Mutating a nanobody against a WYL domain-containing protein

The starting design is a 125-residue nanobody that sits with CDR2 and CDR3 against a strand of its target, a WYL domain-containing protein from Cryobacterium (possibly just one domain of it).

Target: MSALEQATVDQVTVNLTYTAAEGQTTRREVEPMIFALTAGQWKLVAWCRLREGIRWFALTRIQRATVTRHPCTGHQIEEIGKPPTLAHSVHF

Starting nanobody: EVQLVESGGGLVQPGGSLRLSCAASGFTFRRYQIAWFRQAPGKEREGVSGIISRYGLIYYADSVKGRFTISSDNAKNTVYLQMNSLRPEDTAVYYCARTGRPYVLGHGESDMKYWGKGTLVTVSS

Folding the sequences together gives this model.
């Protein structure tokens, strides 16, 4: 948790060991970008170097995160794919 | 010291336009979500639009989509809200706000740590 936050601030990559909903566990190097709460779950929005695209990783499915010294390259909104859900306030 | 200063509010007729500015200082501008909120008299403060300039990440509340445009000028550390096709229900004090941590997308008022003092927009005949 805090290592992922620090890597995002430091703009360095992270090697994730990630278990998909189907149960398959894979490893990939990602460039962390944004932490977002979506449908009650925290997600990491990151550029996946293996897939060459933006992916959303459920924090609860990250088995291991190893911070590297590799700098992130940076990406723009058109590369995010799916924008985060807009936060809302209660109206009465 | 983090400071957010809004300007550009005023009185405008329905269908008119205004551009609000939020001048930011005291932090690494591009890395934080900066968002516009508004509060009409007697109502709770609600989110309007937000931006994280580093990634060009932009969002809008459904009530303003197609009418309002958020943008930034990184050289001036300033976020803009262009408001077109204004309606009487857009009348509110407009605030800019920043999250407490960089690279975190806030989900509402409670996720914002720093607030400007606000600028009044009145849409009336």

Every structure and binding effect here is computed, not measured. Numbering is sequential along each chain, with no antibody scheme.

In CDR2, binder Ile52, Tyr55 and Leu57 gather around target Ile34, while Arg54 hydrogen-bonds to target Gln11. In CDR3, Tyr103 and Leu105 pair backbones with target Phe35, and Arg101 forms a salt bridge with Glu5 on a target helix. Each trial mutates the baseline, meaning the best design so far.

Trial 1. Tyrosine 103 goes to asparagine and histidine 107 to isoleucine. Tyr103 rests on target Thr8, and His107 hydrogen-bonds to the backbone of target Leu37. Given these mutations, the model would expect essentially unaltered binding, so the baseline stays. Asn103 keeps the Thr8 contact and backbone bond, suggesting the ring is dispensable. Ile107 finds no stable partner, but the pose shifts and binder Arg54 gains a backbone bond to target Gln76, perhaps compensating.

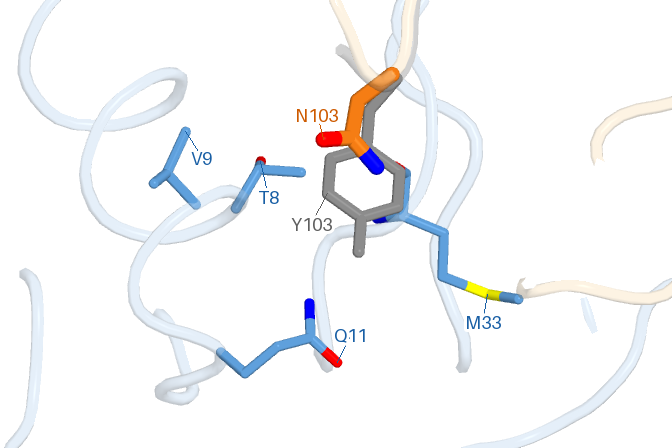
Tyrosine 103 to asparagine near target Thr8 and Val9, with the old side chain gray, the new one orange and target residues blue. These views use one predicted model apiece and draw its polar contacts as dashes; some don't hold up in repeat predictions, and the text doesn't count them.

Trial 2. Glycine 56, which grazes target Gln76 and Ile77, becomes tyrosine. Leucine 57, lying against target Ile34, Ile77 and Ile80, becomes aspartate. Predicted classification: strongly affinity-reducing. No reliable pose emerges. Burying a charge among isoleucines is probably costly, and the tyrosine may not fit.

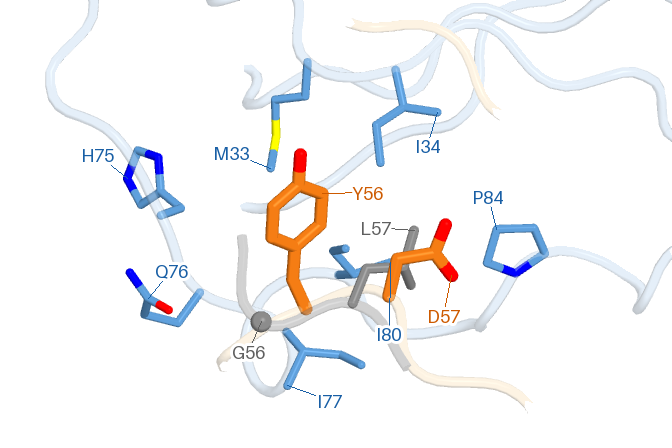
Glycine 56 to tyrosine and leucine 57 to aspartate, overlaid on the baseline pose near target Ile34, Gln76 and Ile77.

Trial 3. Arginine 31, which brushes target Val9, becomes glycine. Tyrosine 55, against target Met33 and Ile34, becomes leucine, while glycine 56 and leucine 57, both beside target Ile77, go to alanine. Predicted verdict: loss. The placement is uncertain, though alanine presumably covers less hydrophobic surface than Leu57.

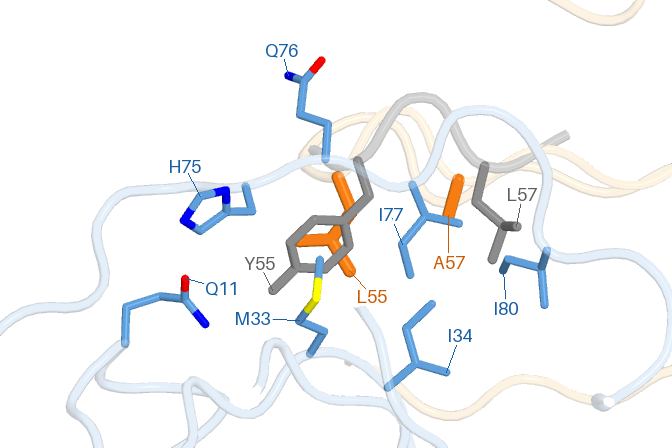
Tyrosine 55 to leucine and leucine 57 to alanine near target Met33, Ile34 and Ile77.

Trial 4. The mutations are tyrosine 55 to phenylalanine, arginine 101 to histidine, leucine 105 to lysine and glycine 106 to aspartate. The first three contact target Met33, Glu5 and Ala36 respectively; Gly106 has no regular partner. The model would expect greatly diminished binding and cannot settle on a pose. Weakening the salt bridge and adding charges beside a hydrophobic strand could both hurt.

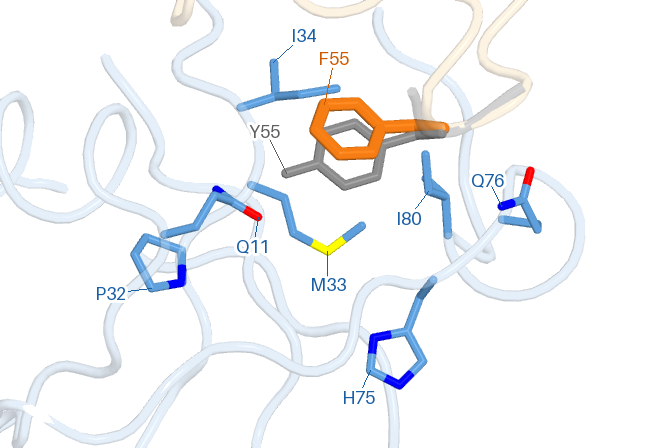
Tyrosine 55 to phenylalanine, overlaid on the baseline pose near target Met33 and Ile34.

Trial 5. Tyrosine 103, on target Thr8, becomes leucine, and histidine 107, bonded to target Leu37, becomes isoleucine. Predicted classification: affinity-reducing. Only position 103 differs from trial 1, so asparagine does better than leucine in this background. Without a dependable pose, the reason is unclear.

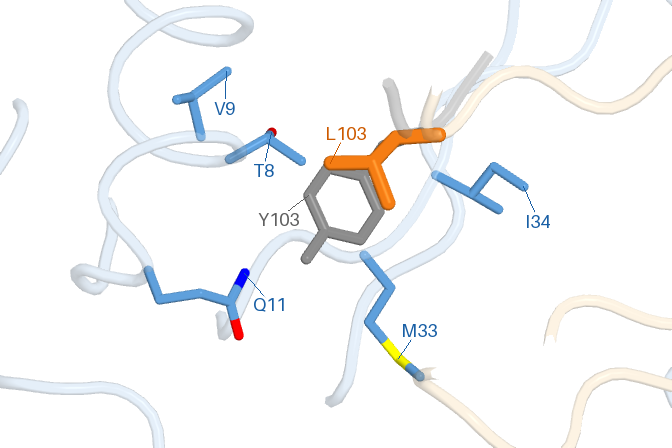
Tyrosine 103 to leucine near target Thr8, Val9 and Ile34.

Trial 6. Isoleucine 58, with no lasting target contact, becomes histidine, and leucine 105, on target Ala36, becomes isoleucine. Predicted verdict: neutral, leaving the baseline in place. His58 stays unengaged. In a shifted pose, Ile105 keeps the backbone bond to target Phe35 and swaps Ala36 for Ile34, apparently an even hydrophobic trade.

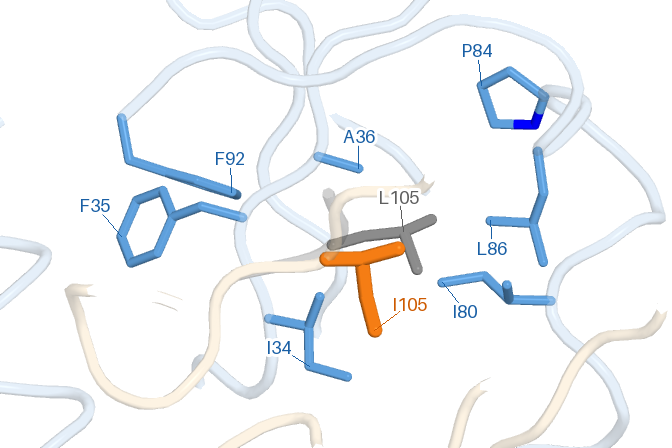
Leucine 105 to isoleucine near target Ile34, Phe35 and Ala36.

Trial 7. Arginine 31, just reaching target Val9, becomes leucine, and leucine 57, among the target isoleucines, becomes phenylalanine. The model would expect diminished binding, with the pose unresolved. A rigid ring may fit that patch poorly, but Leu31 could also be responsible.

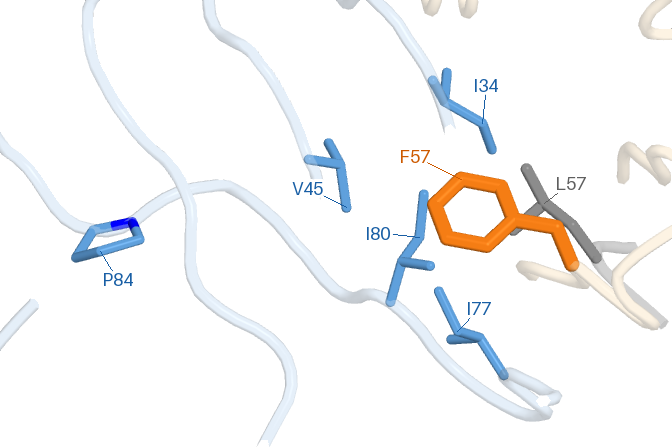
Leucine 57 to phenylalanine near target Ile34, Ile77 and Ile80.

Trial 8. Tyrosine 55, on target Met33 and Ile34, and leucine 105, on target Ala36, both become isoleucine. Away from any steady contact, tyrosine 59 goes to tryptophan and glycine 108 to lysine. Predicted classification: affinity-reducing. No clear pose results. Ile105 is tolerated in trial 6, so I suspect the other mutations.

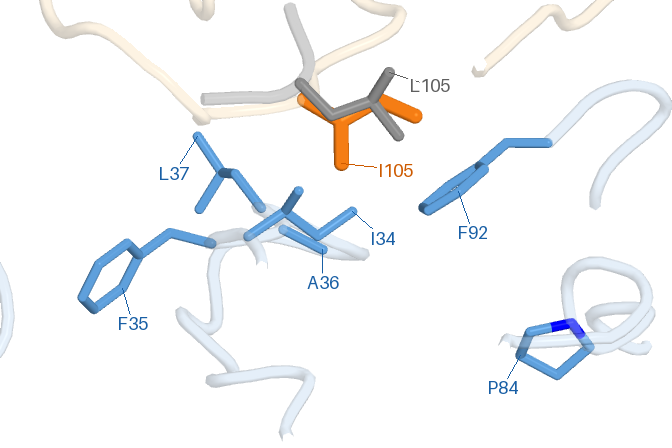
Leucine 105 to isoleucine near target Ile34, Ala36 and Leu37.

Trial 9. Here leucine 57 becomes isoleucine, tyrosine 103 phenylalanine, valine 104 leucine and glycine 108 histidine. Leu57 touches the target isoleucines, Tyr103 touches target Thr8, Val104 skims target Phe35, and Gly108 is free. Predicted verdict: loss. Most of these swaps are conservative, and the uncertain pose offers no explanation.

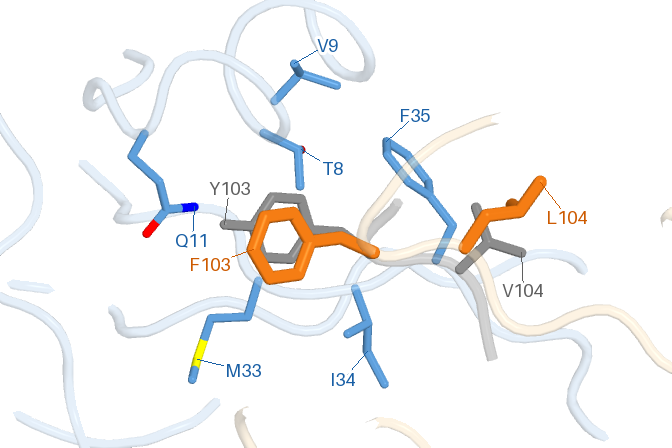
Tyrosine 103 to phenylalanine and valine 104 to leucine near target Thr8 and Phe35.

Trial 10. Tyrosine 55, on target Met33 and Ile34, becomes valine, and glycine 106, with no regular partner, becomes leucine. The model would expect greatly improved binding, and this becomes the baseline. Val55 keeps that packing and the backbone bond to target Ile77, while Leu106 reaches target Leu37 and Trp42. The pose shifts, and binder Arg54 gains a backbone bond to target Gln76. The added hydrophobic burial probably helps, though neither mutation is tested alone.

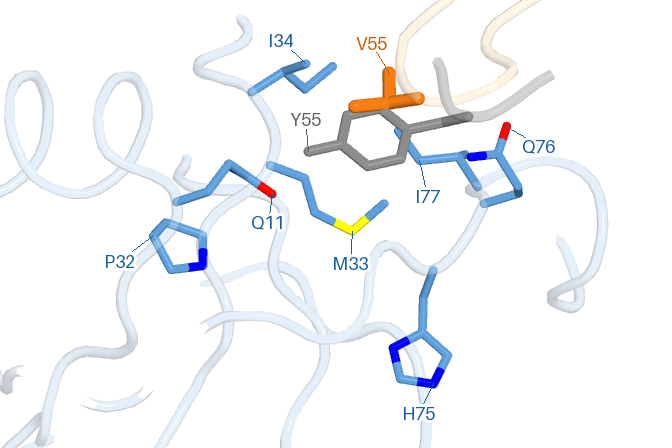
Tyrosine 55 to valine near target Met33, Ile34 and Ile77.

Trial 11. Arginine 54 becomes proline and glycine 56 arginine; both currently make backbone bonds to target Gln76. Leucine 57, on target Ile77, becomes arginine, and tyrosine 59, now on target Phe92, becomes phenylalanine. Predicted classification: strongly affinity-reducing. There is no trustworthy pose. Proline may distort the loop, and Arg57 brings charge to a greasy surface.

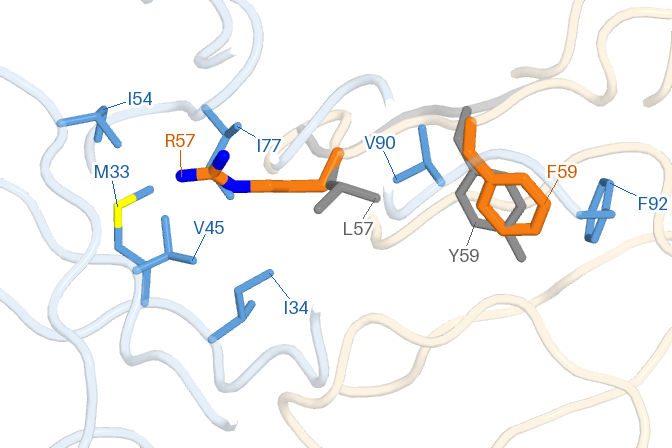
Leucine 57 to arginine and tyrosine 59 to phenylalanine, overlaid on the baseline pose near target Ile77 and Phe92.

Trial 12. The mutations are isoleucine 52 to phenylalanine, tyrosine 59 to asparagine, tyrosine 103 to leucine and leucine 106 to threonine. In order, the old residues meet target Ile34 (lightly), Phe92, Thr8 with Val9, and Leu37 with Trp42. Predicted verdict: heavy loss. The placement is doubtful, but smaller polar residues at 59 and 106 plausibly give up hydrophobic packing.

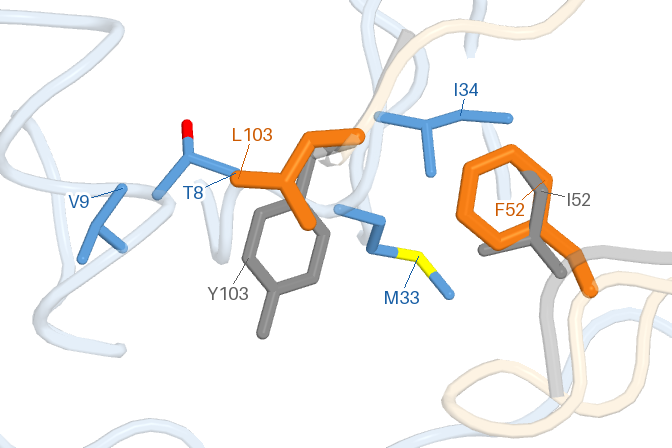
Tyrosine 103 to leucine and isoleucine 52 to phenylalanine near target Thr8, Val9 and Ile34.

Trial 13. Leucine 57, against target Ile77, becomes tryptophan, and tyrosine 59, against target Phe92, becomes proline. The model would expect much weaker binding and finds no convincing pose. Tryptophan may be too bulky, and proline could disrupt the binder's own strand.

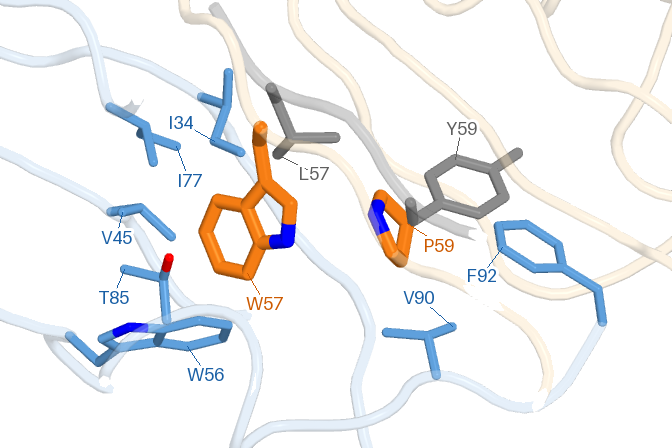
Leucine 57 to tryptophan and tyrosine 59 to proline near target Ile77 and Phe92.

Trial 14. Arginine 101, paired with target Glu5, becomes serine. Leucine 105, on target Ile34 and Ala36, becomes tyrosine. Predicted classification: affinity-reducing. The pose shifts and the salt bridge disappears. Tyr105 holds backbone bonds to target Phe35 and Leu37 but loses Ile34. Either lost contact could explain the drop.

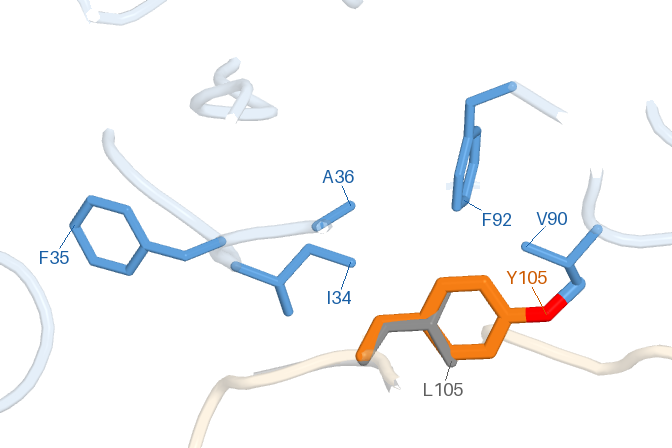
Leucine 105 to tyrosine near target Ile34, Phe35 and Ala36.

Trial 15. Phenylalanine 29, off the interface, becomes leucine, and isoleucine 58, grazing target Glu78, becomes threonine. Tyrosine 103, on target Thr8 and Val9, becomes leucine. Histidine 107, now contacting target Ser89 and Val90, becomes proline. Predicted verdict: gain, giving a new baseline. In a shifted pose, Thr58 pairs backbones with target Ile80, Leu103 meets target Ile34, and Pro107 meets target Leu37. Binder Arg54, Tyr59 and Tyr60 settle against target Gln11, Ile80 and Glu79 respectively. The longer CDR2 contact may drive the gain. Leu103 also appears in trials 5 and 12, so its value likely depends on context.

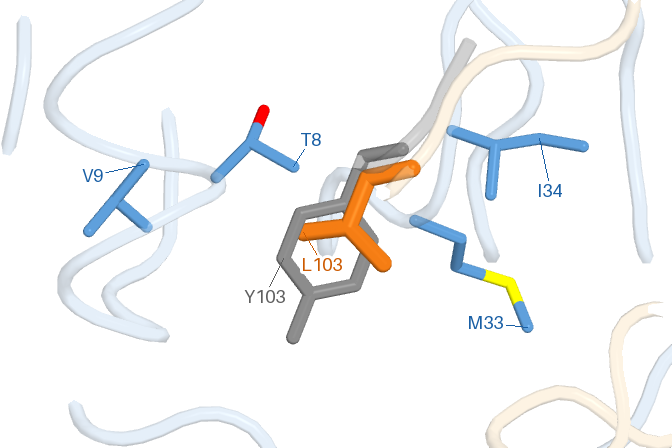
Tyrosine 103 to leucine near target Val9, Met33 and Ile34.

Trial 16. Valine 55, on target Met33, Ile34 and Ile77, returns to tyrosine, and proline 107, on target Leu37, becomes isoleucine. Off the interface, arginine 30 becomes serine and glutamate 109 proline. The model would expect sharply diminished binding. Tyr55 adds hydrogen bonds to target Gln11 and Met33, and Ile107 reaches target Val90 and Phe92. However, the pose moves, Leu103 trades target Ile34 for Thr8, and binder Tyr59 and Tyr60 release target Ile80 and Glu79, probably outweighing the additions.

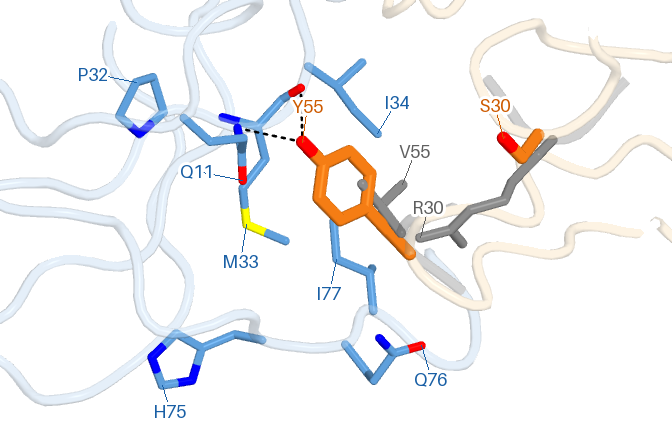
Valine 55 to tyrosine and arginine 30 to serine, with target Gln11, Met33 and Ile34.

Trial 17. Tyrosine 59, on target Ile80, becomes tryptophan, and leucine 103, on target Ile34, becomes isoleucine. Predicted classification: strongly affinity-reducing. Trp59 turns to target Val90 and Phe92, and Ile103 to target Thr8, Val9 and Phe35. Although binder Arg54 gains a bond to target Met33, Thr58 and Tyr60 let go of target Ile80 and Glu79, which is the likely cost.

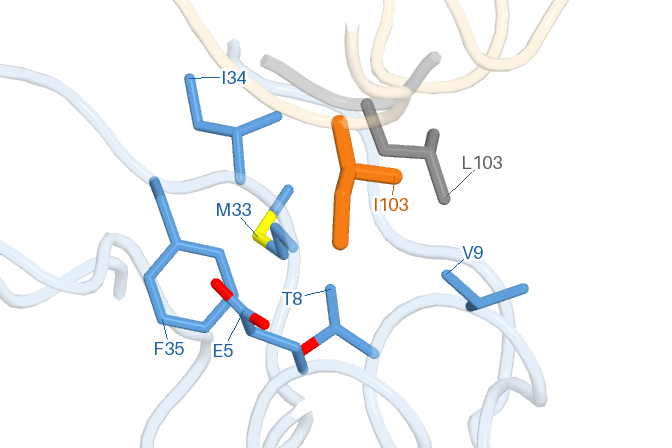
Leucine 103 to isoleucine near target Thr8, Val9 and Phe35.

Trial 18. Proline 107, on target Leu37, becomes lysine, and serine 110, with no steady contact, becomes glycine. Predicted verdict: heavy loss. Neither new residue engages. Binder Leu103 and Val104 pick up target Thr8 and Trp42, but residues 58 to 60 lose target Glu79 and Ile80. Perhaps a floppier CDR3 unsettles the wider interface.

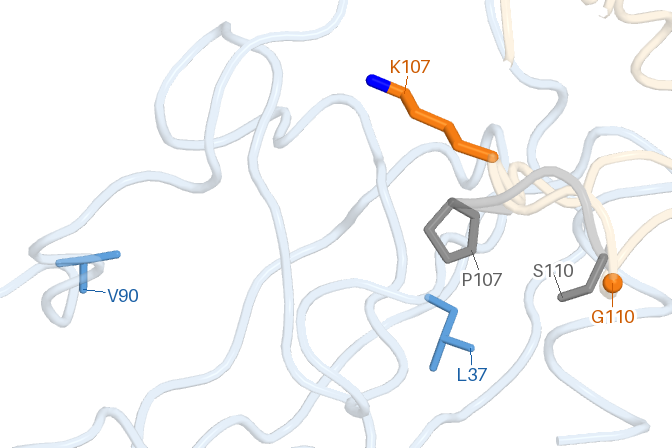
Proline 107 to lysine and serine 110 to glycine near target Leu37 and Val90.

The best design comes from trial 15 and carries Leu29, Val55, Thr58, Leu103, Leu106 and Pro107. It has a confidently modelled interface and is predicted to bind far better than the start.

Final nanobody: EVQLVESGGGLVQPGGSLRLSCAASGFTLRRYQIAWFRQAPGKEREGVSGIISRVGLTYYADSVKGRFTISSDNAKNTVYLQMNSLRPEDTAVYYCARTGRPLVLLPGESDMKYWGKGTLVTVSS

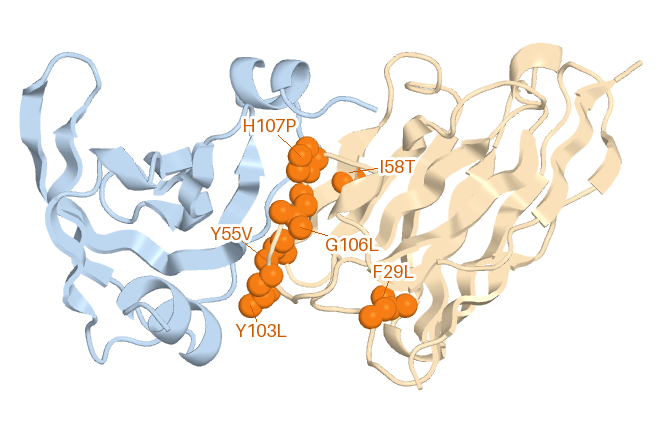
The final complex, with the target pale blue, the binder pale orange and mutated side chains as orange spheres.

The predictions favor backbone pairing flanked by modest hydrophobic side chains. In CDR3, that means leucines at 103 and 105 along target Ile34 to Leu37, Leu106 against target Leu37 and Trp42, and Pro107 beside them. In CDR2, Val55 and Leu57 cover the target's Met33 and isoleucine patch, Gly56 bonds to target Gln76, and Thr58, Tyr59 and Tyr60 follow target Glu79 and Ile80. Polar support comes from binder Arg54 at target Gln11, Arg101 at target Glu5, and framework Lys65 at target Glu79.

The predictions disfavor charge at binder positions 57, 105 and 106, replacing Gly56 or Leu57, and gaining contacts at the expense of target Glu79 and Ile80. Since every trial combines mutations, these preferences are inferences.